Reading side-chain changes in a minibinder against a Paenibacillus resolvase

The target is a resolvase N-terminal domain protein from Paenibacillus.

Target sequence: MSESVMIYVRVGTQEQAEQKLCNQISECKQFAEDNDKRVAVVYNDVISANRLGERFENILDEMKTQGIDELIIHHWSRISRNVKSVDEIDQMFREQGKFIISIAD

Starting binder sequence: RHRLRRLVRSHIKYLRRLVENGEEIDRDDVEDARALLKNVVELGFYDVYDEVKYYLEIIEEMYKKQQ

Folding the sequences together gives this model.
């Protein structure tokens, strides 16, 4: 595993978006520090879960480009509200040797 | 089937945190919780239905209070 990680955070609305994103980022960064990982990139979105499109395919491509193996997320609904879709994205990452880590687990 | 159940359990744990910590609830949190109940029904995971519904009802109440 690389010593560096990426973080992805999301909120669905602009209301209080700055504060809520900041809170998610802070918790994810603390998790990375607790596990001796350096945060290389933080991705954040203010967007509804059903409008993400190919967001995680693009993140996966960037992880491959930078040689980073772990993506830290706050909780699984940051990826999708549909559990089957989460599983499919998780498998897509794993097939490329990449791992999504939910701090809420 | 095992992976899907694990993801559902993880989401239940997150809902429990929101409730127990009295966290600020926005519309996105409510929609996430409603979607979890829908996932439980669609997947046939009725053993956790009551627990998810319980947390959903509390989260909806918290949202109303925080409007």
């Amino acid at each position: 595993m690389s010593e560096s990680v990426m973080i992805y955070v999301r909120v669905g609305t602009q209301e209080q978006a700055e504060q809520k994103l900041c809170n998610q980022i802070s918790e994810c960064k603390q998790f990375a520090e607790d596990n001796d990982k350096r945060v290389a990139v933080v991705y954040n979105d203010v967007i509804s879960a059903n409008r993400l499109g190919e967001r995680f395919e693009n993140i996966l491509d960037e992880m491959k480009t930078q040689g980073i193996d772990e993506l830290i997320i706050h909780h699984w609904s940051r990826i999708s509200r549909n559990v089957k879709s989460v599983d499919e994205i998780d498998q897509m990452f794993r097939e490329q040797g990449k791992f999504i880590i939910s701090i809420a687990d | 089937r095992h992976r899907l159940r694990r993801l559902v359990r993880s989401h239940i744990k997150y809902l429990r945190r929101l409730v127990e910590n009295g966290e600020e609830i926005d519309r996105d949190d409510v929609e996430d919780a409603r979607a979890l109940l829908k996932n439980v029904v669609e997947l046939g995971f009725y053993d956790v239905y009551d627990e998810v519904k319980y947390y959903l009802e509390i989260i909806e109440e918290m949202y109303k209070k925080q409007q």

None of these binders has been made or assayed, so every structure and every effect on binding is a computed prediction.

1. What happens when the binder's Arg17 changes to Leu and its Leu43 to Phe? The mutant is predicted to bind far more weakly. Arg17, on the first helix, forms a salt bridge with the target's Glu27, whereas leucine has no charge to offer and only grazes target His75. On the second helix, Phe43 lies against the target's Val83 and Lys84 as leucine does. The missing salt bridge is the likelier cost, though the two changes cannot be separated. The starting design remains the parent sequence, and a parent gives way only to a mutant that outperforms it.

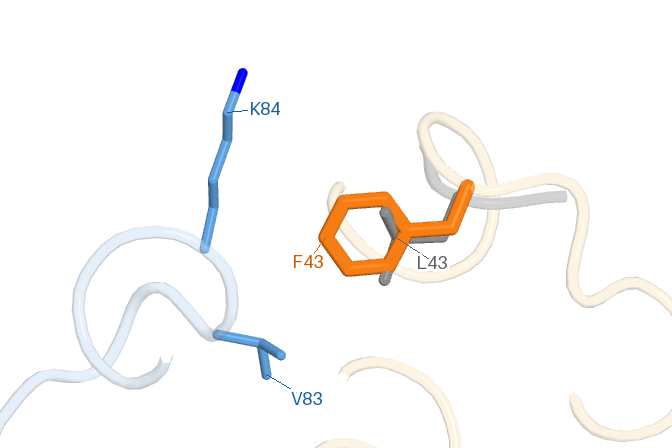
Leu43 to Phe beside target Val83 and Lys84, with the old side chain in gray, the new one in orange and the target's residues in blue. The close-ups each come from a single predicted structure, whose polar contacts are dashed; the discussion ignores those that don't recur across predictions.

2. How does the binder fare with Lys13 to Ile and Leu43 to Met? This pair is expected to hurt. Lys13, on the first helix, rests against the target's Asp105 and donates a hydrogen bond to its backbone. Isoleucine has no side-chain donor and merely brushes target Ala104. Met43 keeps the contacts with target Val83 and Lys84, so the clearer loss is at position 13.

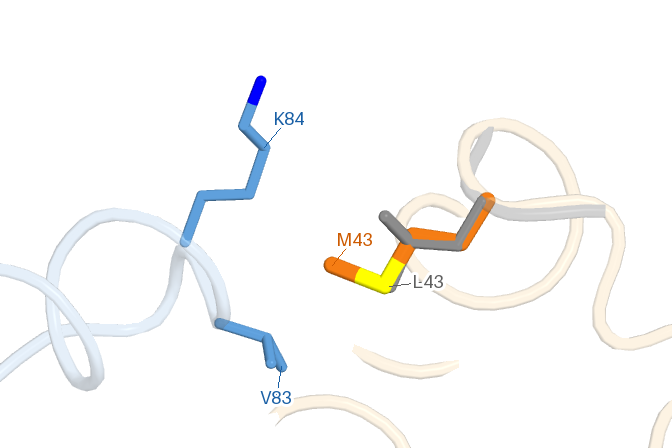
Leu43 to Met, with target Val83 and Lys84.

3. What about Arg3 to Lys on the first helix, with Ala35 to Gly on the second? Together they are expected to reduce affinity. Lys3 keeps arginine's salt bridge to the target's Asp87 and adds one to Asp90, but leaves Gln91. Gly35 lacks the methyl group that touches target Arg81, and the binder's Glu31 loses its salt bridge to that arginine. Looser contact around Arg81 may contribute, but neither change can be blamed individually.

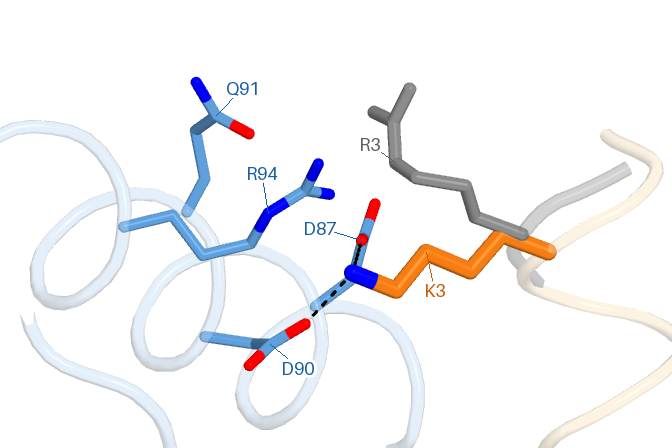
Arg3 to Lys, with target Asp87, Asp90, Gln91 and Arg94.

4. Suppose Glu24, in the loop between the helices, changes to Ser, and Asn39, on the second helix, to Ile? Binding is predicted to weaken. Ser24 preserves the hydrogen bond to the target's Gln16 and adds a backbone one to Lys20. Asn39 hydrogen-bonds to the backbone of target Arg81 and Val83, while isoleucine can only lean on Asn82 and Val83. Covering backbone polar groups without giving them a partner is a plausible penalty.

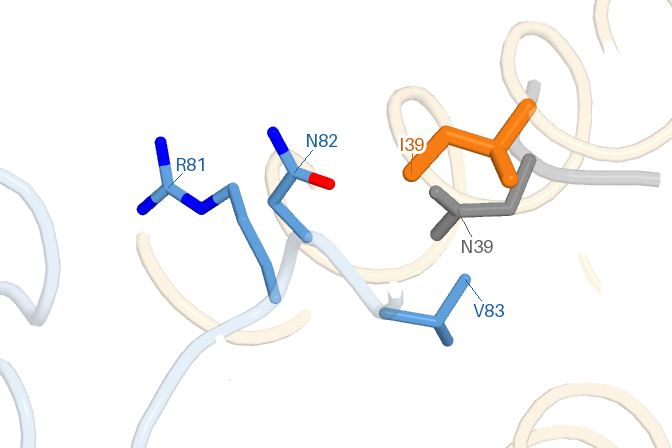
Asn39 to Ile, with target Arg81, Asn82 and Val83.

5. What follows from Glu24 to Thr together with Asp32 to Glu? This mutant is predicted to bind more weakly. Thr24 exchanges the hydrogen bond to the target's Gln16 for simple contact and gains a backbone bond to Lys20. Asp32, on the second helix, hydrogen-bonds to target Ser77 and pairs with Arg78 and Arg81. The longer glutamate keeps Ser77 and Arg78 but pairs with Arg10 in place of Arg81. Keeping a charge does not guarantee keeping its partners.

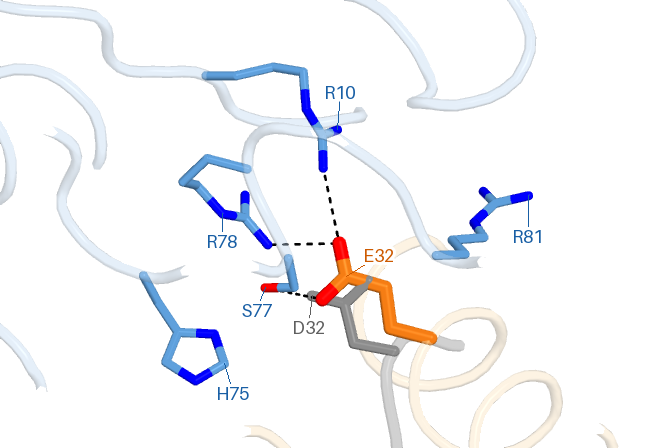
Asp32 to Glu, with target Arg10, Ser77, Arg78 and Arg81.

6. And if Tyr14, on the first helix, changes to Ile while Asp32 changes to Ser? These changes are expected to hurt badly. The broad tyrosine ring spans the target's His74, His75 and Ala104, of which isoleucine reaches only His75. Ser32 touches target Arg81 but gives up the salt bridges and the hydrogen bond to Ser77. Both helices lose contacts at once, which may account for the size of the drop.

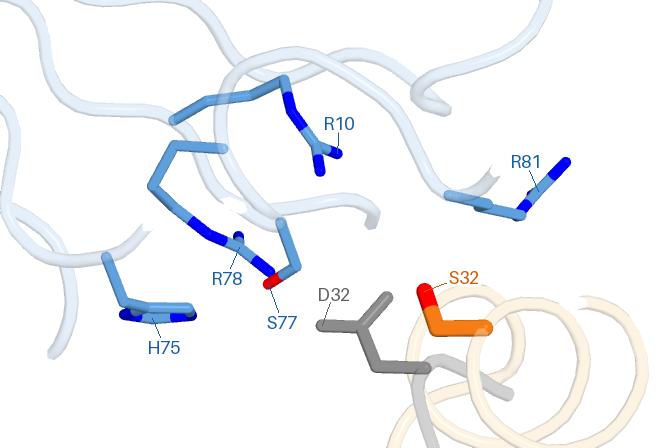
Asp32 to Ser, with target Ser77, Arg78 and Arg81.

7. What do Asn39 to Tyr and Leu43 to Trp do on the second helix? They are expected to reduce affinity sharply. Tyr39 forfeits the hydrogen bonds to the backbone of the target's Arg81 and Val83 and hardly meets Val83 at all. Trp43 holds on to target Lys84 but loses Val83. These larger side chains make less contact, which suggests that bulky rings fit poorly here as a pair.

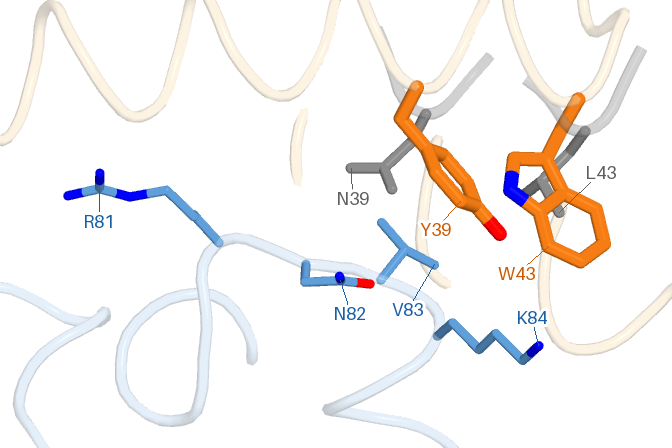
Asn39 to Tyr and Leu43 to Trp, with target Arg81, Asn82, Val83 and Lys84.

8. Where do Asp28 to Glu and Glu31 to Leu, both on the second helix, leave the binder? It is predicted to bind more weakly. Asp28 forms salt bridges with the target's Arg10, Arg78 and Arg81, and glutamate lets go of Arg78. Leu31 replaces a salt bridge to target Arg81 with nonpolar contact, while the binder's Asp32 loses its hydrogen bond to Ser77. This arginine-rich patch probably finds less to balance its charge.

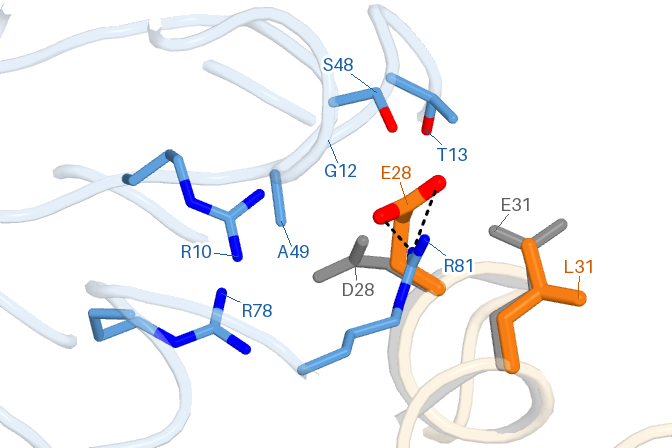
Asp28 to Glu and Glu31 to Leu, with target Arg10, Gly12, Arg78 and Arg81.

9. What comes of Asp32 to Ile combined with Leu43 to Arg? A large loss of affinity is predicted. Ile32 sits against the target's Ser77 and Arg81 but can form neither hydrogen bonds nor salt bridges with its side chain. Arg43 abandons leucine's nonpolar contacts and brings a positive charge close to target Lys84. Lost attraction and added repulsion could both contribute, in unknown shares.

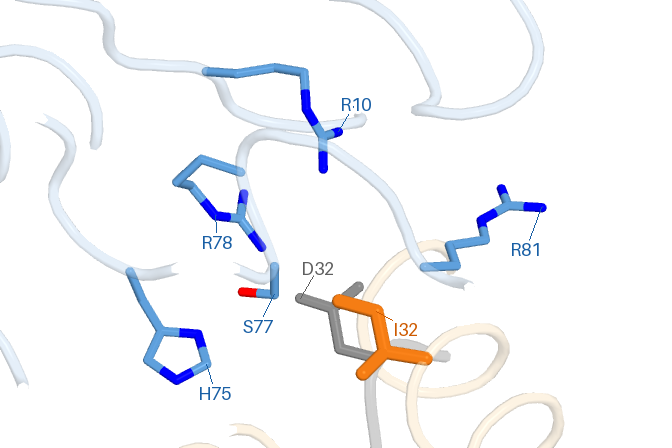
Asp32 to Ile, with target Ser77, Arg78 and Arg81.

10. How about Asp26 to Ser in the loop, with Ala35 to Gln? The combination is expected to hurt. Asp26 forms a salt bridge with the target's Lys20, which neutral serine scarcely reaches. Gln35 touches target Arg81 as alanine does, but the binder's Asn39 loses its hydrogen bond to the backbone of target Val83. Either polar loss might matter.

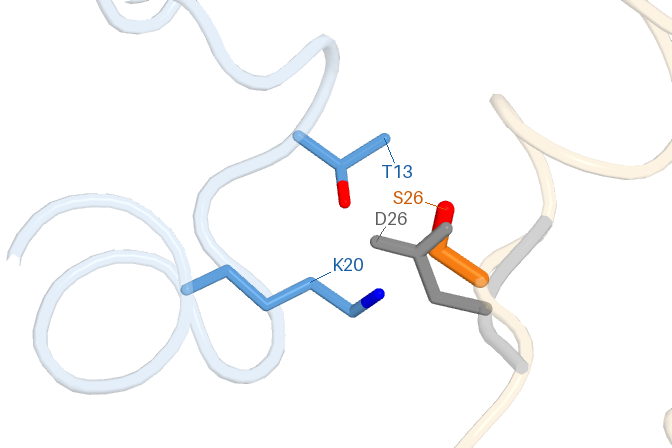
Asp26 to Ser, with target Thr13 and Lys20.

11. What is the effect of Arg3 to Gln with Ala35 to Phe? Predicted affinity stays about the same, so the parent sequence is kept. Gln3 trades the salt bridge with the target's Asp87 and the contact with Gln91 for a hydrogen bond to Asp90. Phe35 extends beyond target Arg81 to Asn82, although the binder's Leu43 slips off Val83. Gains may offset losses, or neither position may be very demanding.

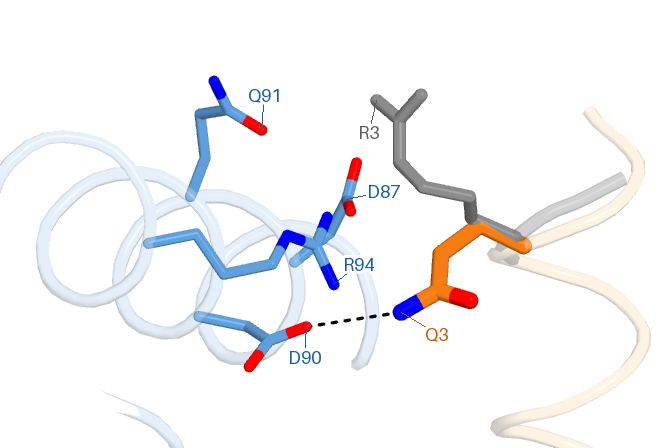
Arg3 to Gln, with target Asp87, Asp90 and Gln91.

12. How does the first helix respond to Ser10 to Pro and Tyr14 to Asn? The mutant is predicted to bind much more weakly. Pro10 still touches the target's Asp105 but cannot make serine's hydrogen bond, and Asn14 retains only His75 among tyrosine's partners. The binder's Arg17 also loses its salt bridge to target Glu27. Proline lacks the backbone NH that a helix uses, so distortion may spread the damage.

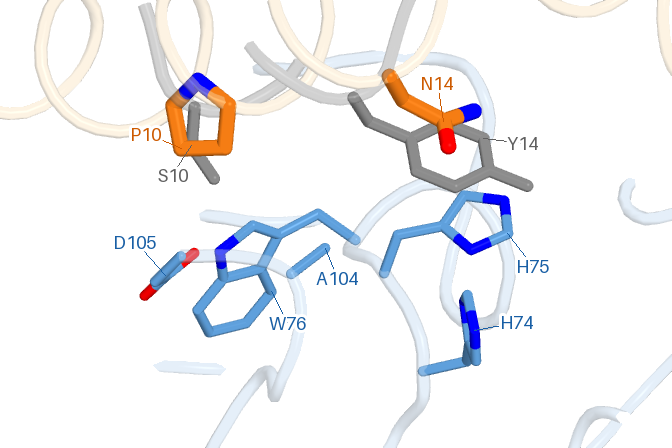
Tyr14 to Asn and Ser10 to Pro, with target His74, His75, Ala104 and Asp105.

13. What if Lys13 changes to Arg and Tyr14 to Glu? The pair is expected to make little difference and is not carried forward. Arg13 forms a salt bridge with the target's Asp105 in place of lysine's hydrogen bond to its backbone. Glu14 touches only target His75, and the binder's Arg17 loses Glu27. The new salt bridge, along with fresh hydrogen bonds from binder Ser10 to His75, may compensate. In this setting, at least, the tyrosine is replaceable.

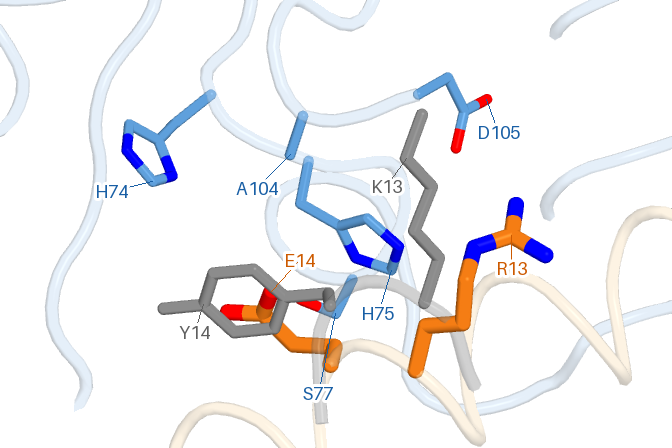
Tyr14 to Glu and Lys13 to Arg, with target His74, His75, Ala104 and Asp105.

14. What does Lys13 to Met do alongside Asp32 to Glu? The two are expected to reduce affinity. Met13 finds no lasting partner on the target, and the binder's Ser10 also loses its hydrogen bond to target Asp105. Glu32 again pairs with the target's Arg10 and Arg78 in place of Arg78 and Arg81, this time without bonding to Ser77. Both mutants with a nonpolar residue at position 13 fall behind, which hints that Asp105 prefers a polar neighbor.

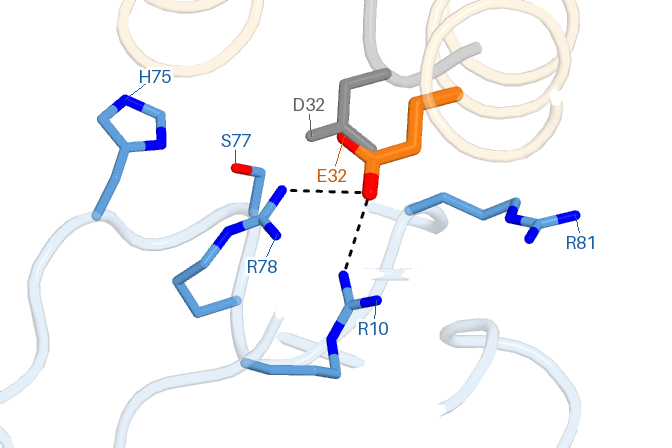
Asp32 to Glu, with target Arg10, Ser77, Arg78 and Arg81.

15. What should we expect from Arg27 to Lys and Asn39 to Asp on the second helix? The mutant is predicted to bind about as tightly as the parent sequence, which stays in place. The binder's Arg27 has no consistent contact, and lysine only skims the target's Thr13. Asp39 touches target Asn82 and Val83 and keeps the hydrogen bond to the Val83 backbone, while losing the one to Arg81. Unlike isoleucine and tyrosine, it preserves asparagine's shape and some of its bonding, which may explain the tolerance.

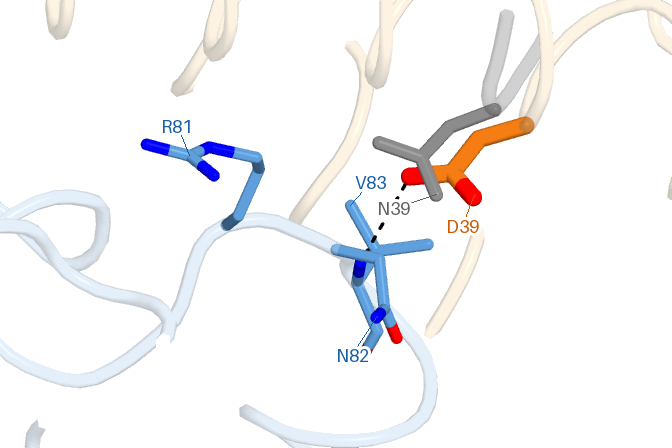
Asn39 to Asp, with target Arg81, Asn82 and Val83.

16. What happens with Leu4 to Ile and Arg17 to Val, both on the first helix? They are expected to hurt severely. Leu4 lies across the target's Val83, Lys84 and Asp87, but isoleucine, branched nearer its backbone, keeps only Asp87. Val17 loses the salt bridge to target Glu27 and gains nothing steady. Both mutants that replace Arg17 fare very poorly, although each carries a second change and mutant 13 tolerates losing that bridge.

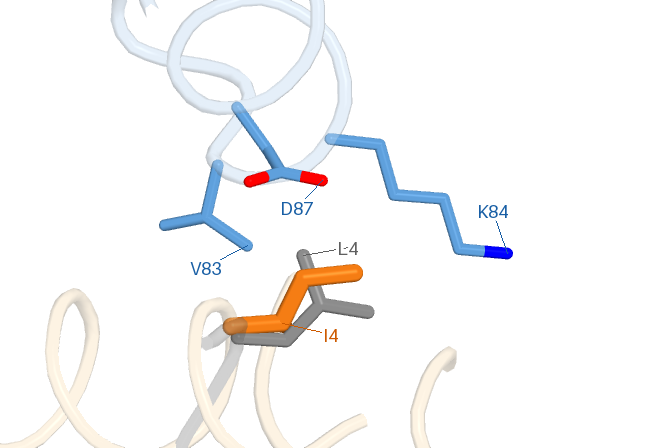
Leu4 to Ile, with target Val83, Lys84 and Asp87.

17. How do Arg6 to Asp and Leu18 to Met, also on the first helix, turn out? They are expected to enhance affinity, and this mutant becomes the parent sequence. Arg6 sits near the target's Arg94, and aspartate removes that meeting of positive charges without making a stable contact itself. Neither Leu18 nor Met18 engages the target steadily. The binder's Ser10 and His11 gain contacts with target His75, while its Asp28 loses Arg78 and its Asp32 loses the bond to Ser77. Relief of repulsion is a reasonable explanation, but Met18 may also play an indirect part.

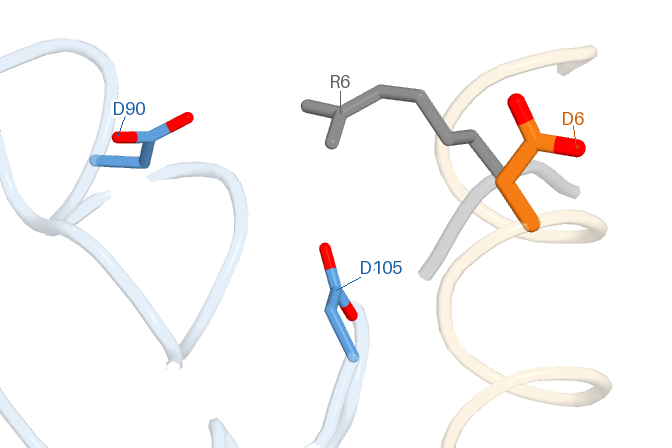
Arg6 to Asp, with target Asp90 and Asp105.

18. On this new parent sequence, what do His11 to Phe and Asp32 to Ile bring? No real change in affinity is predicted, and the pair is set aside. His11, on the first helix, touches only the target's His75, whereas phenylalanine also reaches Trp76, Ser77, Val83 and Val86. Ile32 rests on target Ser77 and Arg81 but surrenders the salt bridges to Arg78 and Arg81, and the binder's Tyr14 shifts away from His74 and Ala104. Broader nonpolar contact may be paying for those losses.

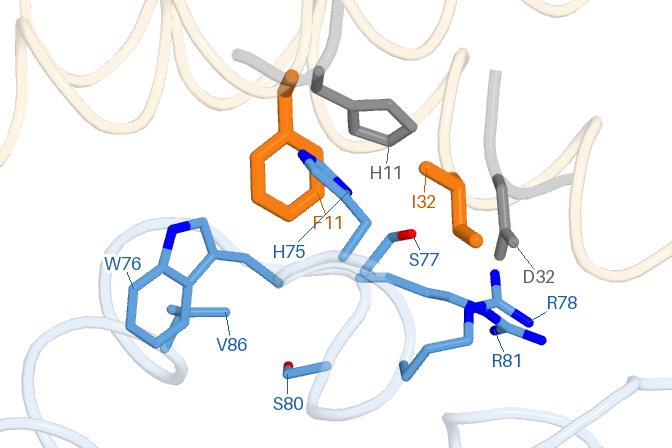
His11 to Phe and Asp32 to Ile, with target His75, Trp76, Ser77, Arg78, Arg81 and Val86.

19. And His11 to Phe paired with Ala35 to Gly? This mutant is predicted to bind more tightly, and both changes are kept. Phe11 spreads from the target's His75 across Trp76, Ser77, Arg81 and Val83, this time with the binder's Asp32 salt bridges intact. Gly35 makes only glancing contact with target Arg81. Since Gly35 also appears in the weaker mutant 3, the phenylalanine is the likelier source of the gain, though neither change is examined alone.

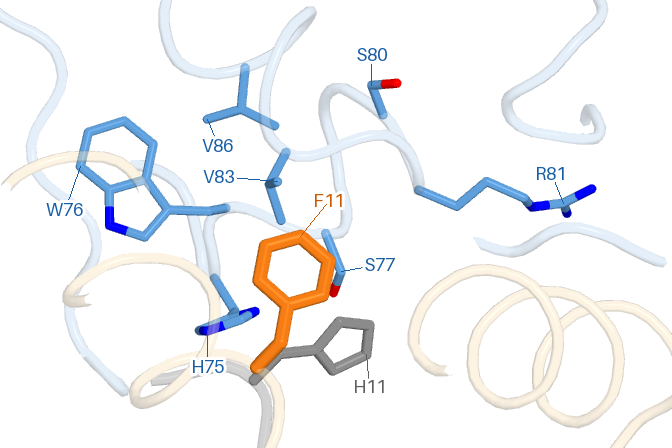
His11 to Phe, with target His75, Trp76, Ser77, Arg81 and Val83.

The best design overall is mutant 19, which carries Arg6 to Asp, His11 to Phe, Leu18 to Met and Ala35 to Gly. It is predicted to bind more tightly than the starting design, and its interface is modelled with confidence.

Final binder sequence: RHRLRDLVRSFIKYLRRMVENGEEIDRDDVEDARGLLKNVVELGFYDVYDEVKYYLEIIEEMYKKQQ

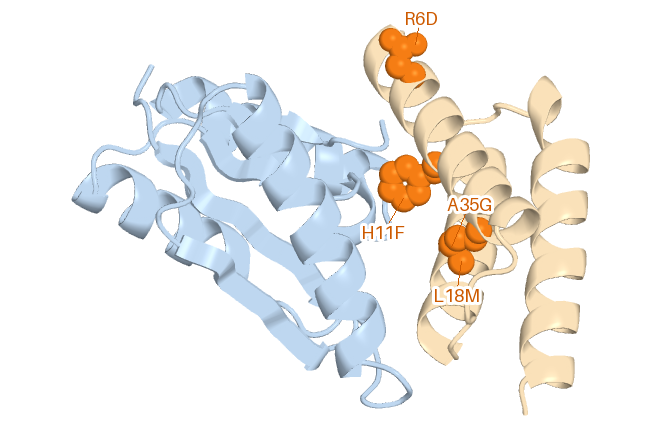
The whole final complex, with the target in pale blue, the binder in pale orange and the side chains that differ from the start as orange spheres.

What, then, does this target want from a binder? Since every mutant carries a pair of changes, the preferences at single positions are inferences. The predictions favor a nonpolar face on the first helix, with the binder's Leu4, Leu7, Val8 and Phe11 covering the target's surface around Trp76, Val83, Lys84 and Val86. Beside it, they favor polar partners at binder positions 10 and 13 for target Asp105, and an arginine at 17 for target Glu27. The binder's Tyr14 suits target His74 and His75, though glutamate is tolerated there alongside Arg13.

On the loop and second helix, the predictions favor acids facing the target's basic residues: binder Asp26 and Asp29 for Lys20, and the short Asp28 and Asp32 for the cluster of Arg10, Arg78 and Arg81. Binder position 39 does best with a small hydrogen-bonding side chain, asparagine or aspartate, for the target's backbone at Val83, and no replacement improves on leucine at 43.

They argue against positive charge at binder positions 6 and 43, near the target's Arg94 and Lys84, against proline within the first helix, and against bulky rings at 39 and 43. They also discourage trading a salt bridge or hydrogen bond for a nonpolar side chain that adds little contact of its own.